# Substitutions in a Nanobody Against a Diguanylate Cyclase Domain-Containing Protein

The target is a diguanylate cyclase domain-containing protein from Carnobacterium maltaromaticum, and the binder is a nanobody. Residues are numbered sequentially along each chain.

Target sequence: IIRGVRRCPSLVINSGNSGYKEDAQVFMSTSRRFNLPVTMVVIQVKHWNELQRMLSEDQISAVIGRVTSTMKQAIRDNDILYVLERENLTWGLLLFTDQAGARVVTERIKEFFEESISDFSAKNQVQIEIKSGAAEYVQETIKSPYDFVEAAIKELEYDV

Starting nanobody sequence: EVQLVESGGGLVQAGGSLRLSCAASGSTFSYYYKRWYRQAPGKQRELVASINGDGFTFYVDSVKGRFTISRDNAENTLYLQMNSLKPEDTAVYYCWDWNSDAYGADYWGQGTQVTVSS

Predicted complex (target, then binder):
Amino acid sequence: IIRGVRRCPSLVINSGNSGYKEDAQVFMSTSRRFNLPVTMVVIQVKHWNELQRMLSEDQISAVIGRVTSTMKQAIRDNDILYVLERENLTWGLLLFTDQAGARVVTERIKEFFEESISDFSAKNQVQIEIKSGAAEYVQETIKSPYDFVEAAIKELEYDV
Amino acid sequence: EVQLVESGGGLVQAGGSLRLSCAASGSTFSYYYKRWYRQAPGKQRELVASINGDGFTFYVDSVKGRFTISRDNAENTLYLQMNSLKPEDTAVYYCWDWNSDAYGADYWGQGTQVTVSS
Repeated sequence: IIRGVRRCPSLVINSGNSGYKEDAQVFMSTSRRFNLPVTMVVIQVKHWNELQRMLSEDQISAVIGRVTSTMKQAIRDNDILYVLERENLTWGLLLFTDQAGARVVTERIKEFFEESISDFSAKNQVQIEIKSGAAEYVQETIKSPYDFVEAAIKELEYDV
Repeated sequence: EVQLVESGGGLVQAGGSLRLSCAASGSTFSYYYKRWYRQAPGKQRELVASINGDGFTFYVDSVKGRFTISRDNAENTLYLQMNSLKPEDTAVYYCWDWNSDAYGADYWGQGTQVTVSS
């Protein structure tokens, strides 16, 4: 269970009428029907378990809120943001773009997050960074929304 | 399309103040990062300040405590209040906005000249 995620008001933004699985199926079928690129991006916070030990619940909620808000402000109206139920806290993005476009989005998310979190990091004397992984939809190898997310997770950057 | 128009630049003595404005049209103002950049002669364009849709602000160290970024969502206007100006603040100041409909496409204003004399 991800306590900070459930308590963040900004996390209610994209899941009104459909879960990620329904929307991912639509993106995947749209990609097949119209030959349009679709990419799944996953975002995680580096060293998350260490941060949870160092920071209070309110501080953790603030970090989660700032990651979520940064991502929401960096995507198009037709792109979709989710919080995924995984072993580690994971944000997912469904994008109508190829891998190059996804790289533009992830680089901007990282830049915007660094700006958004800078005062928090300075005040609390902690470095907070995000990492990403991306997988473009490939019909031959990605058969389900779960496979799509797992392909993106396989591409996640390492904590260093 | 988004159009950005800066105003408020000019010549001012060191220690003085200026307020820059950027009128924006065409995009949803409240949900996107807005930024001021500047470019001094012979230098690369650099970020000065940013404000996001939630009102969180960021400033580069050289202007922190002297400059204040703010926004007026009702008027689609971005501001930069510049106090305690120094000759090294001399630059063309640019307003910047993100194109939510196309990745990698940014909007830039034409710029407004700020000159700080010693």

The structures, and every effect on binding described here, come from a structure prediction model, not from a laboratory test.

## N to R at position 52

The starting nanobody is the first incumbent. Its N52, in CDR2, packs against the target's Q73. If N52 became R, would binding to the target suffer?

Prediction: Yes, binding would suffer badly, so the incumbent stays. The model finds no reliable placement for R52. Arginine is longer than asparagine and carries a charge, which this spot may not accommodate.

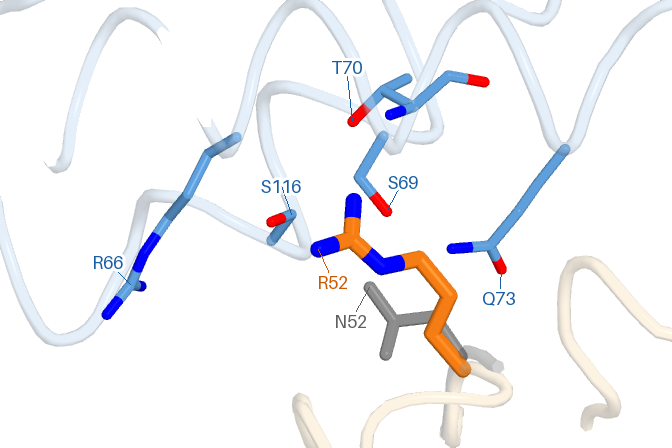
N to R at position 52, with the new side chain (orange) laid onto the earlier design's pose beside the old one (gray), near the target's R66, S69, Q73 and S116 (blue). Each close-up shows one of several predicted models, with close polar atoms joined by dashes; the discussion ignores those that don't recur across predictions.

## Y to P at position 103

Y103, in CDR3, packs against the target's R76, T97, G101 and V105 and hydrogen-bonds to its D79. Does substituting P disrupt the nanobody's association with the target?

Prediction: Yes, association is severely disrupted, and the incumbent is kept. P103 has no dependable modelled position. Proline has neither the aromatic ring nor the hydroxyl of tyrosine, so both kinds of contact are probably lost.

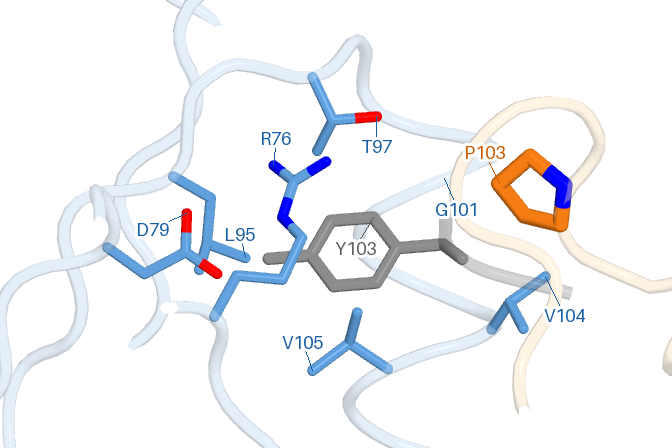
Y to P at position 103, shown with the target's R76, D79, T97, G101 and V105.

## F to M at position 58

F58, in CDR2, packs against the target's E115 and S118. Does the M58 mutant bind the target less well than the incumbent?

Prediction: Yes, less well, and F58 remains. M58 still packs against E115 but no longer reaches S118. Methionine lacks phenylalanine's flat ring, which may explain the smaller contact.

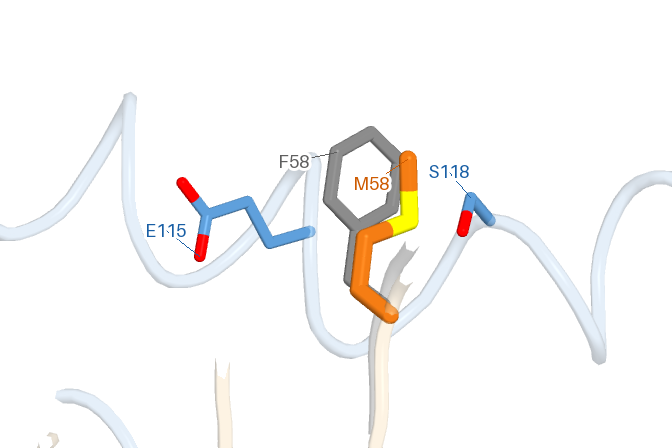
F to M at position 58, shown with the target's E115 and S118.

## Y to R at position 103

Position 103 again, where Y103 packs against the target's R76, T97, G101 and V105 and hydrogen-bonds to D79. Where does the R103 mutant stand relative to the incumbent in binding the target?

Prediction: Level with the incumbent, which stays in place. R103 forms a salt bridge with D79 and packs against R76 and V105, but its positive charge lies close to that of R76. The gain and the cost may roughly cancel.

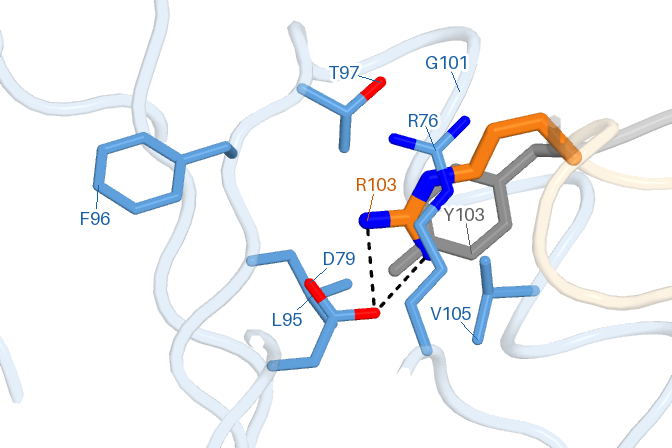
Y to R at position 103, shown with the target's R76, D79, T97 and V105.

## D to T at position 54, W to V at position 96, G to D at position 104

D54 hydrogen-bonds to the target's S69 and Q73, W96 packs against its F112, and G104 only grazes V104 and R108. Do these three substitutions together strengthen how the nanobody holds onto the target?

Prediction: No, binding gets much weaker, and none is carried forward. The model places none of the three new residues with confidence. Losing the charge of D54 and the large ring system of W96 may both matter, but the mutant cannot separate them.

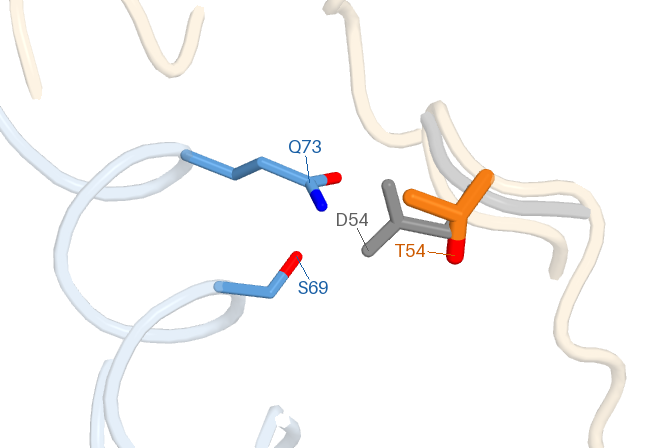
D to T at position 54, laid onto the earlier design's pose, with the target's S69 and Q73.

## D to Q at position 54, F to E at position 56, Y to D at position 103

D54 hydrogen-bonds to the target's S69 and Q73, F56 packs against R66, and Y103 makes the contacts already described, including the one with D79. Which better describes this triple mutant: a stronger binder than the incumbent, or a weaker one?

Prediction: A much weaker one, so the incumbent survives. Again the new side chains have no trustworthy placement. D103 would bring a negative charge towards the target's D79, a possible contributor, though the three effects stay entangled.

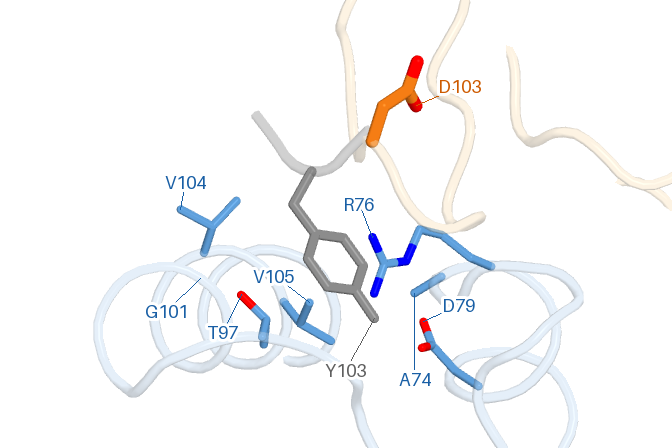
Y to D at position 103, laid onto the earlier design's pose, with the target's R76, D79, T97 and V105.

## Y to L at position 31

Y31, in CDR1, makes only marginal contact with the target's Q73. If it became L, would binding to the target suffer?

Prediction: No, it would hold steady, and the incumbent keeps Y31. L31 has no lasting contact with the target. So little was there to lose that a neutral result is unsurprising.

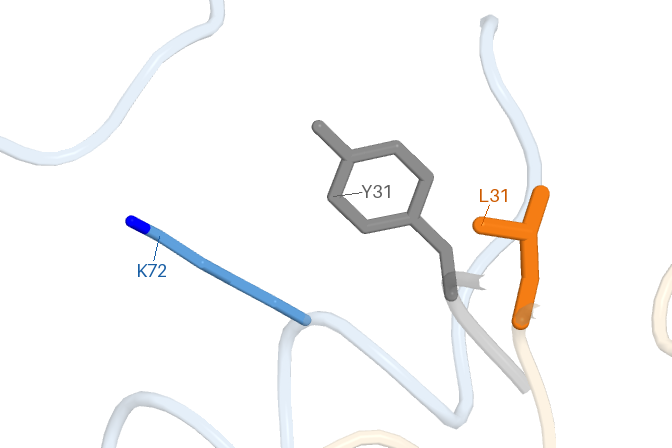
Y to L at position 31, shown with the target's K72.

## Y to I at position 32

The neighboring Y32 also does little more than brush the target's Q73. Does substituting I disrupt the nanobody's association with the target?

Prediction: No, association is promoted, and the I32 mutant becomes the incumbent. I32 now packs against Q73. The smaller, wholly nonpolar side chain probably suits this spot better than tyrosine.

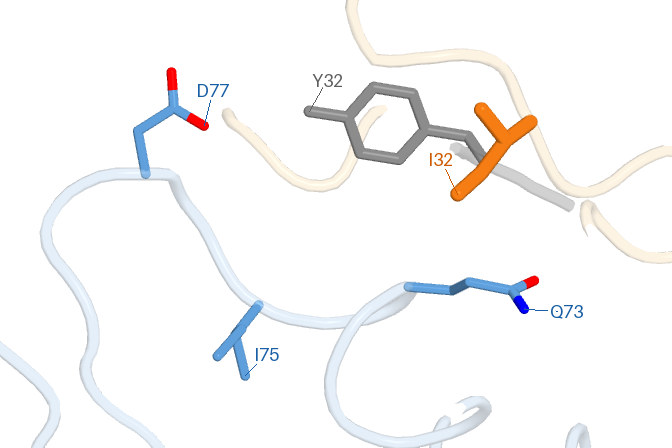
Y to I at position 32, shown with the target's Q73, I75 and D77.

## F to W at position 56

F56, in CDR2, packs against the target's R66. Does the W56 mutant bind the target less well than the incumbent?

Prediction: Yes, less well, so F56 stays. W56 keeps R66 and even adds packing against S69, so the contacts do not explain the loss.

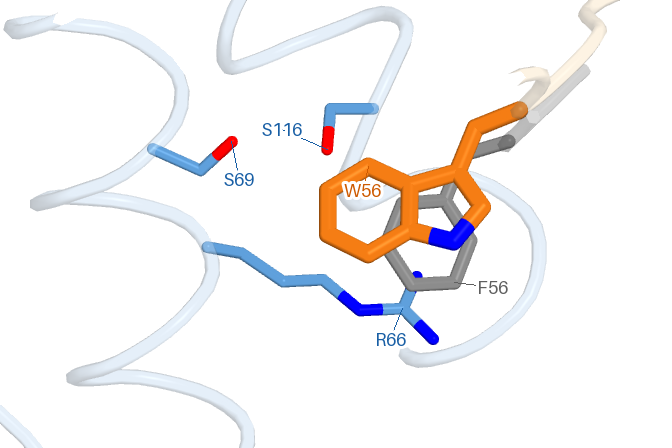
F to W at position 56, shown with the target's R66, S69 and S116.

## D to Q at position 106

D106, in CDR3, forms a salt bridge with the target's R108. Where does the Q106 mutant stand relative to the incumbent in binding the target?

Prediction: Behind the incumbent, which retains D106. Q106 only skims R108. Glutamine is polar but uncharged, so the salt bridge is gone, and that is the likely reason.

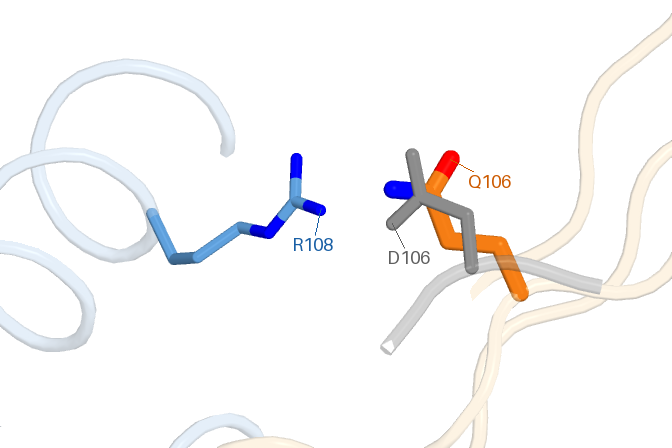
D to Q at position 106, shown with the target's R108.

## Y to F at position 33

Y33, in CDR1, packs against the target's F112 in the incumbent. Does substituting F strengthen how the nanobody holds onto the target?

Prediction: Yes, it strengthens binding, and the F33 mutant becomes the incumbent. F33 packs against Q73 and A74 as well as F112, and F56 gains contact with S116. Y103, however, loses its hydrogen bonds to R76 and D79 and its packing against V105. Removing a polar hydroxyl probably favors the nonpolar contacts around F33 enough to outweigh this.

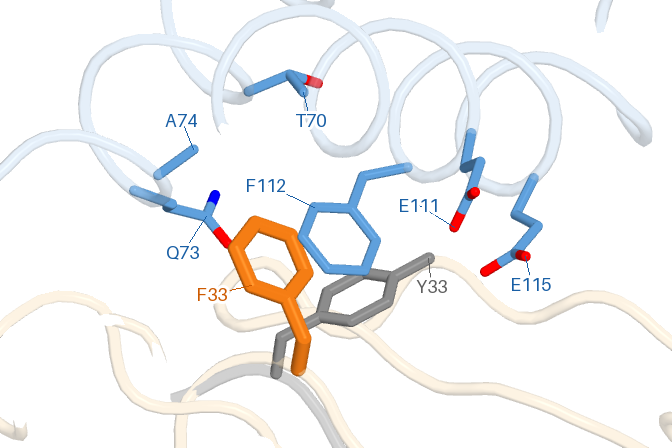
Y to F at position 33, shown with the target's Q73, A74 and F112.

## S to E at position 50, F to W at position 56, D to F at position 106

S50 hydrogen-bonds to the target's E115, F56 packs against R66 and S116, and D106 holds its salt bridge with R108. Which better describes this triple mutant: a stronger binder than the incumbent, or a weaker one?

Prediction: A far weaker one, and the incumbent is unchanged. No new side chain settles convincingly. E50 would set a negative charge near that of E115, which may contribute, but no single substitution can be blamed.

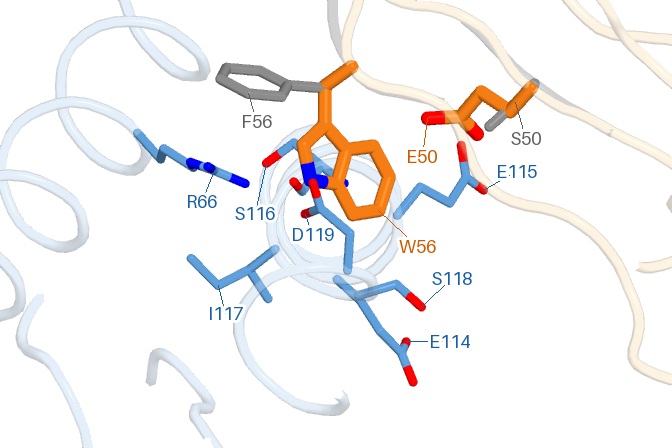
S to E at position 50 and F to W at position 56, laid onto the earlier design's pose, with the target's R66, E115 and S116.

## D to S at position 54, T to G at position 57, F to W at position 58

D54 hydrogen-bonds to the target's S69 and Q73, T57 lightly touches E115, and F58 packs against E115 and S118. If all three were substituted, would binding to the target suffer?

Prediction: Yes, binding would suffer badly, and all three original residues remain. The model is unsure where the new residues go. Serine lacks the charge of D54, one plausible factor among three.

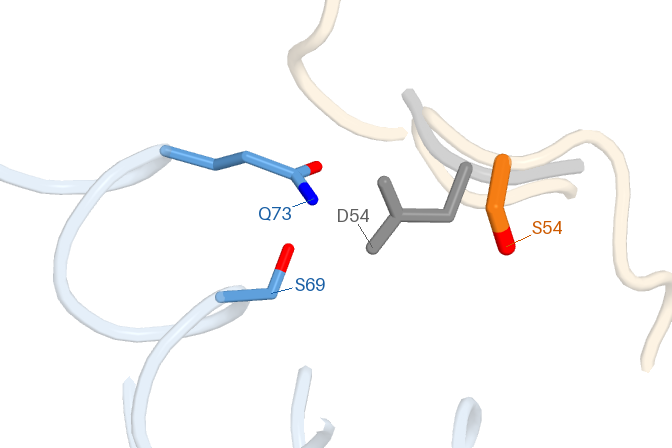
D to S at position 54, laid onto the earlier design's pose, with the target's S69 and Q73.

## F to Y at position 56

F56 packs against the target's R66 and S116. Does substituting Y disrupt the nanobody's association with the target?

Prediction: No, association is unaffected, and the incumbent keeps F56. Y56 makes the same two contacts, as its similar aromatic ring would suggest. Elsewhere, Y103 regains its hydrogen bond to D79 and packs against T97 and V105, without a clear overall gain.

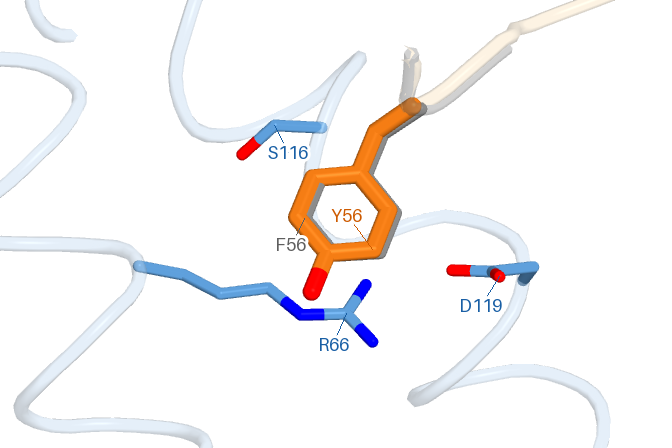
F to Y at position 56, shown with the target's R66, S116 and D119.

## I to L at position 32, F to W at position 58, S to G at position 100

I32 packs against the target's Q73, F58 against E115 and S118, and the side chain of S100 hydrogen-bonds to the backbone of I75. Does this triple mutant bind the target less well than the incumbent?

Prediction: Yes, less well, so the incumbent stands. L32 loses steady contact, W58 keeps only E115, and G100 just grazes A74 and R76. Glycine has no side chain to replace serine's hydrogen bond. Y103 gains a hydrogen bond to D98 and packing against G101, apparently too little to compensate.

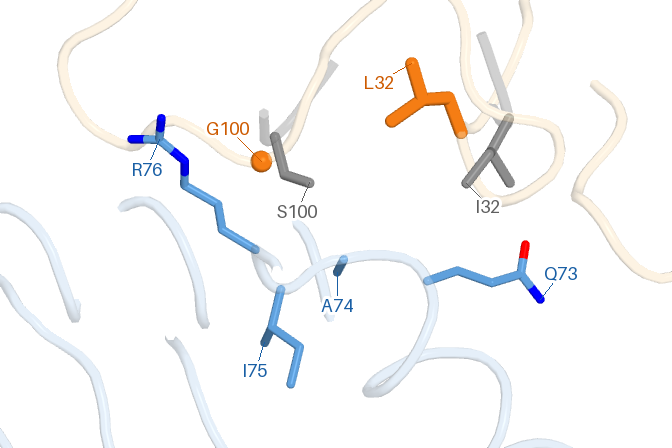
S to G at position 100 and I to L at position 32, shown with the target's Q73, A74, I75 and R76.

## N to H at position 52, F to H at position 56, F to S at position 58

N52 makes slight contact with the target's Q73 and S116, F56 packs against R66 and S116, and F58 packs against E115 and S118. Where does this triple mutant stand relative to the incumbent in binding the target?

Prediction: Behind the incumbent, which is retained. Yet contacts appear: H52 packs against F112 and S116 and hydrogen-bonds to E115, H56 packs against S116 and hydrogen-bonds to the backbone of E115, and D54 gains a salt bridge with R66. S58, however, scarcely meets E115. Trading a large aromatic residue for a small polar one there may cost more than the rest returns, though the mutant cannot prove it.

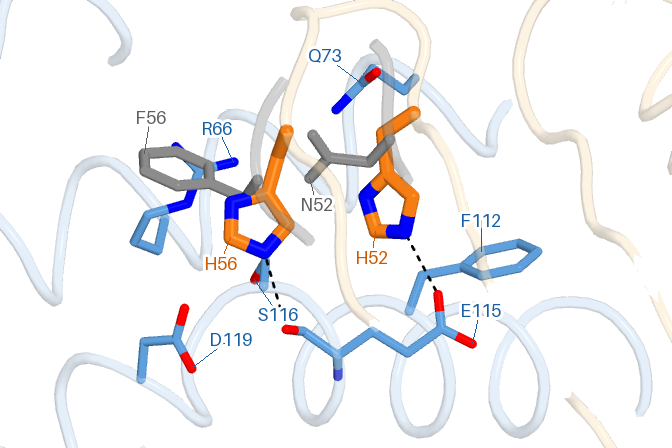
F to H at position 56 and N to H at position 52, shown with the target's R66, F112, E115 and S116.

## F to E at position 29, Y to L at position 31, F to Y at position 56

Neither F29 nor Y31 holds steady contact with the target in the incumbent, while F56 packs against R66 and S116. Do these substitutions together strengthen how the nanobody holds onto the target?

Prediction: Yes, they strengthen binding, and this mutant becomes the incumbent. E29 and L31 still make no steady contact, and Y56 repeats the contacts of F56. S100 now packs against A74, and Y103 against T97. L31 and Y56 were each neutral alone in earlier incumbents, but E29 was never tested by itself, so the contacts leave the cause open.

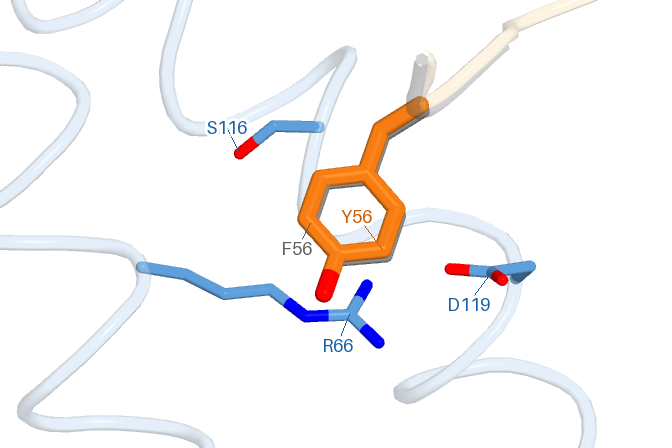
F to Y at position 56, shown with the target's R66, S116 and D119.

## The final design

The last incumbent is the overall best, predicted to bind far better than the starting nanobody. It carries E29, L31, I32, F33 and Y56.

Final nanobody sequence: EVQLVESGGGLVQAGGSLRLSCAASGSTESLIFKRWYRQAPGKQRELVASINGDGYTFYVDSVKGRFTISRDNAENTLYLQMNSLKPEDTAVYYCWDWNSDAYGADYWGQGTQVTVSS

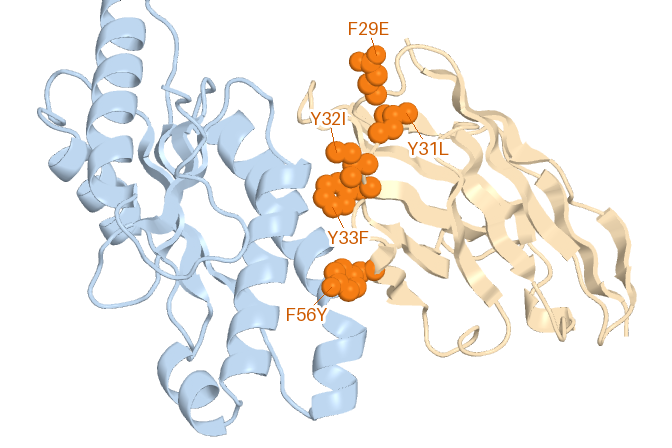
The whole predicted complex, with the target in pale blue, the nanobody in pale orange, and side chains that differ from the start as orange spheres.

## What this target wants from a binder

The predictions favor nonpolar side chains at 32 and 33, facing the target's Q73, A74 and F112. I32 and F33 each helped alone. W96 and W98 also pack around F112 and R108; W96 was changed only within a failing trio, and W98 never.

Charge should be matched to the target. D106 pairs with R108, and losing that charge alone weakened predicted binding. R35 forms salt bridges with E111 and E115, though it was never varied. S50 hydrogen-bonds to E115, and the one attempt at a negative residue there failed in company. D54 hydrogen-bonds to S69 and Q73; every mutant replacing it did much worse, but always alongside other changes.

Aromatic residues look best at 56 and 58. At 56, F and Y are interchangeable, while W is worse. At 58, F outdoes M, and W and S appeared only in weaker combinations. Position 103 accepts Y or R, both able to engage D79, but not P.

The predictions advise against R at 52, and give reason for caution about G at 100, seen only in a weaker trio. Position 31 seems tolerant, and whether E29 helps remains unresolved.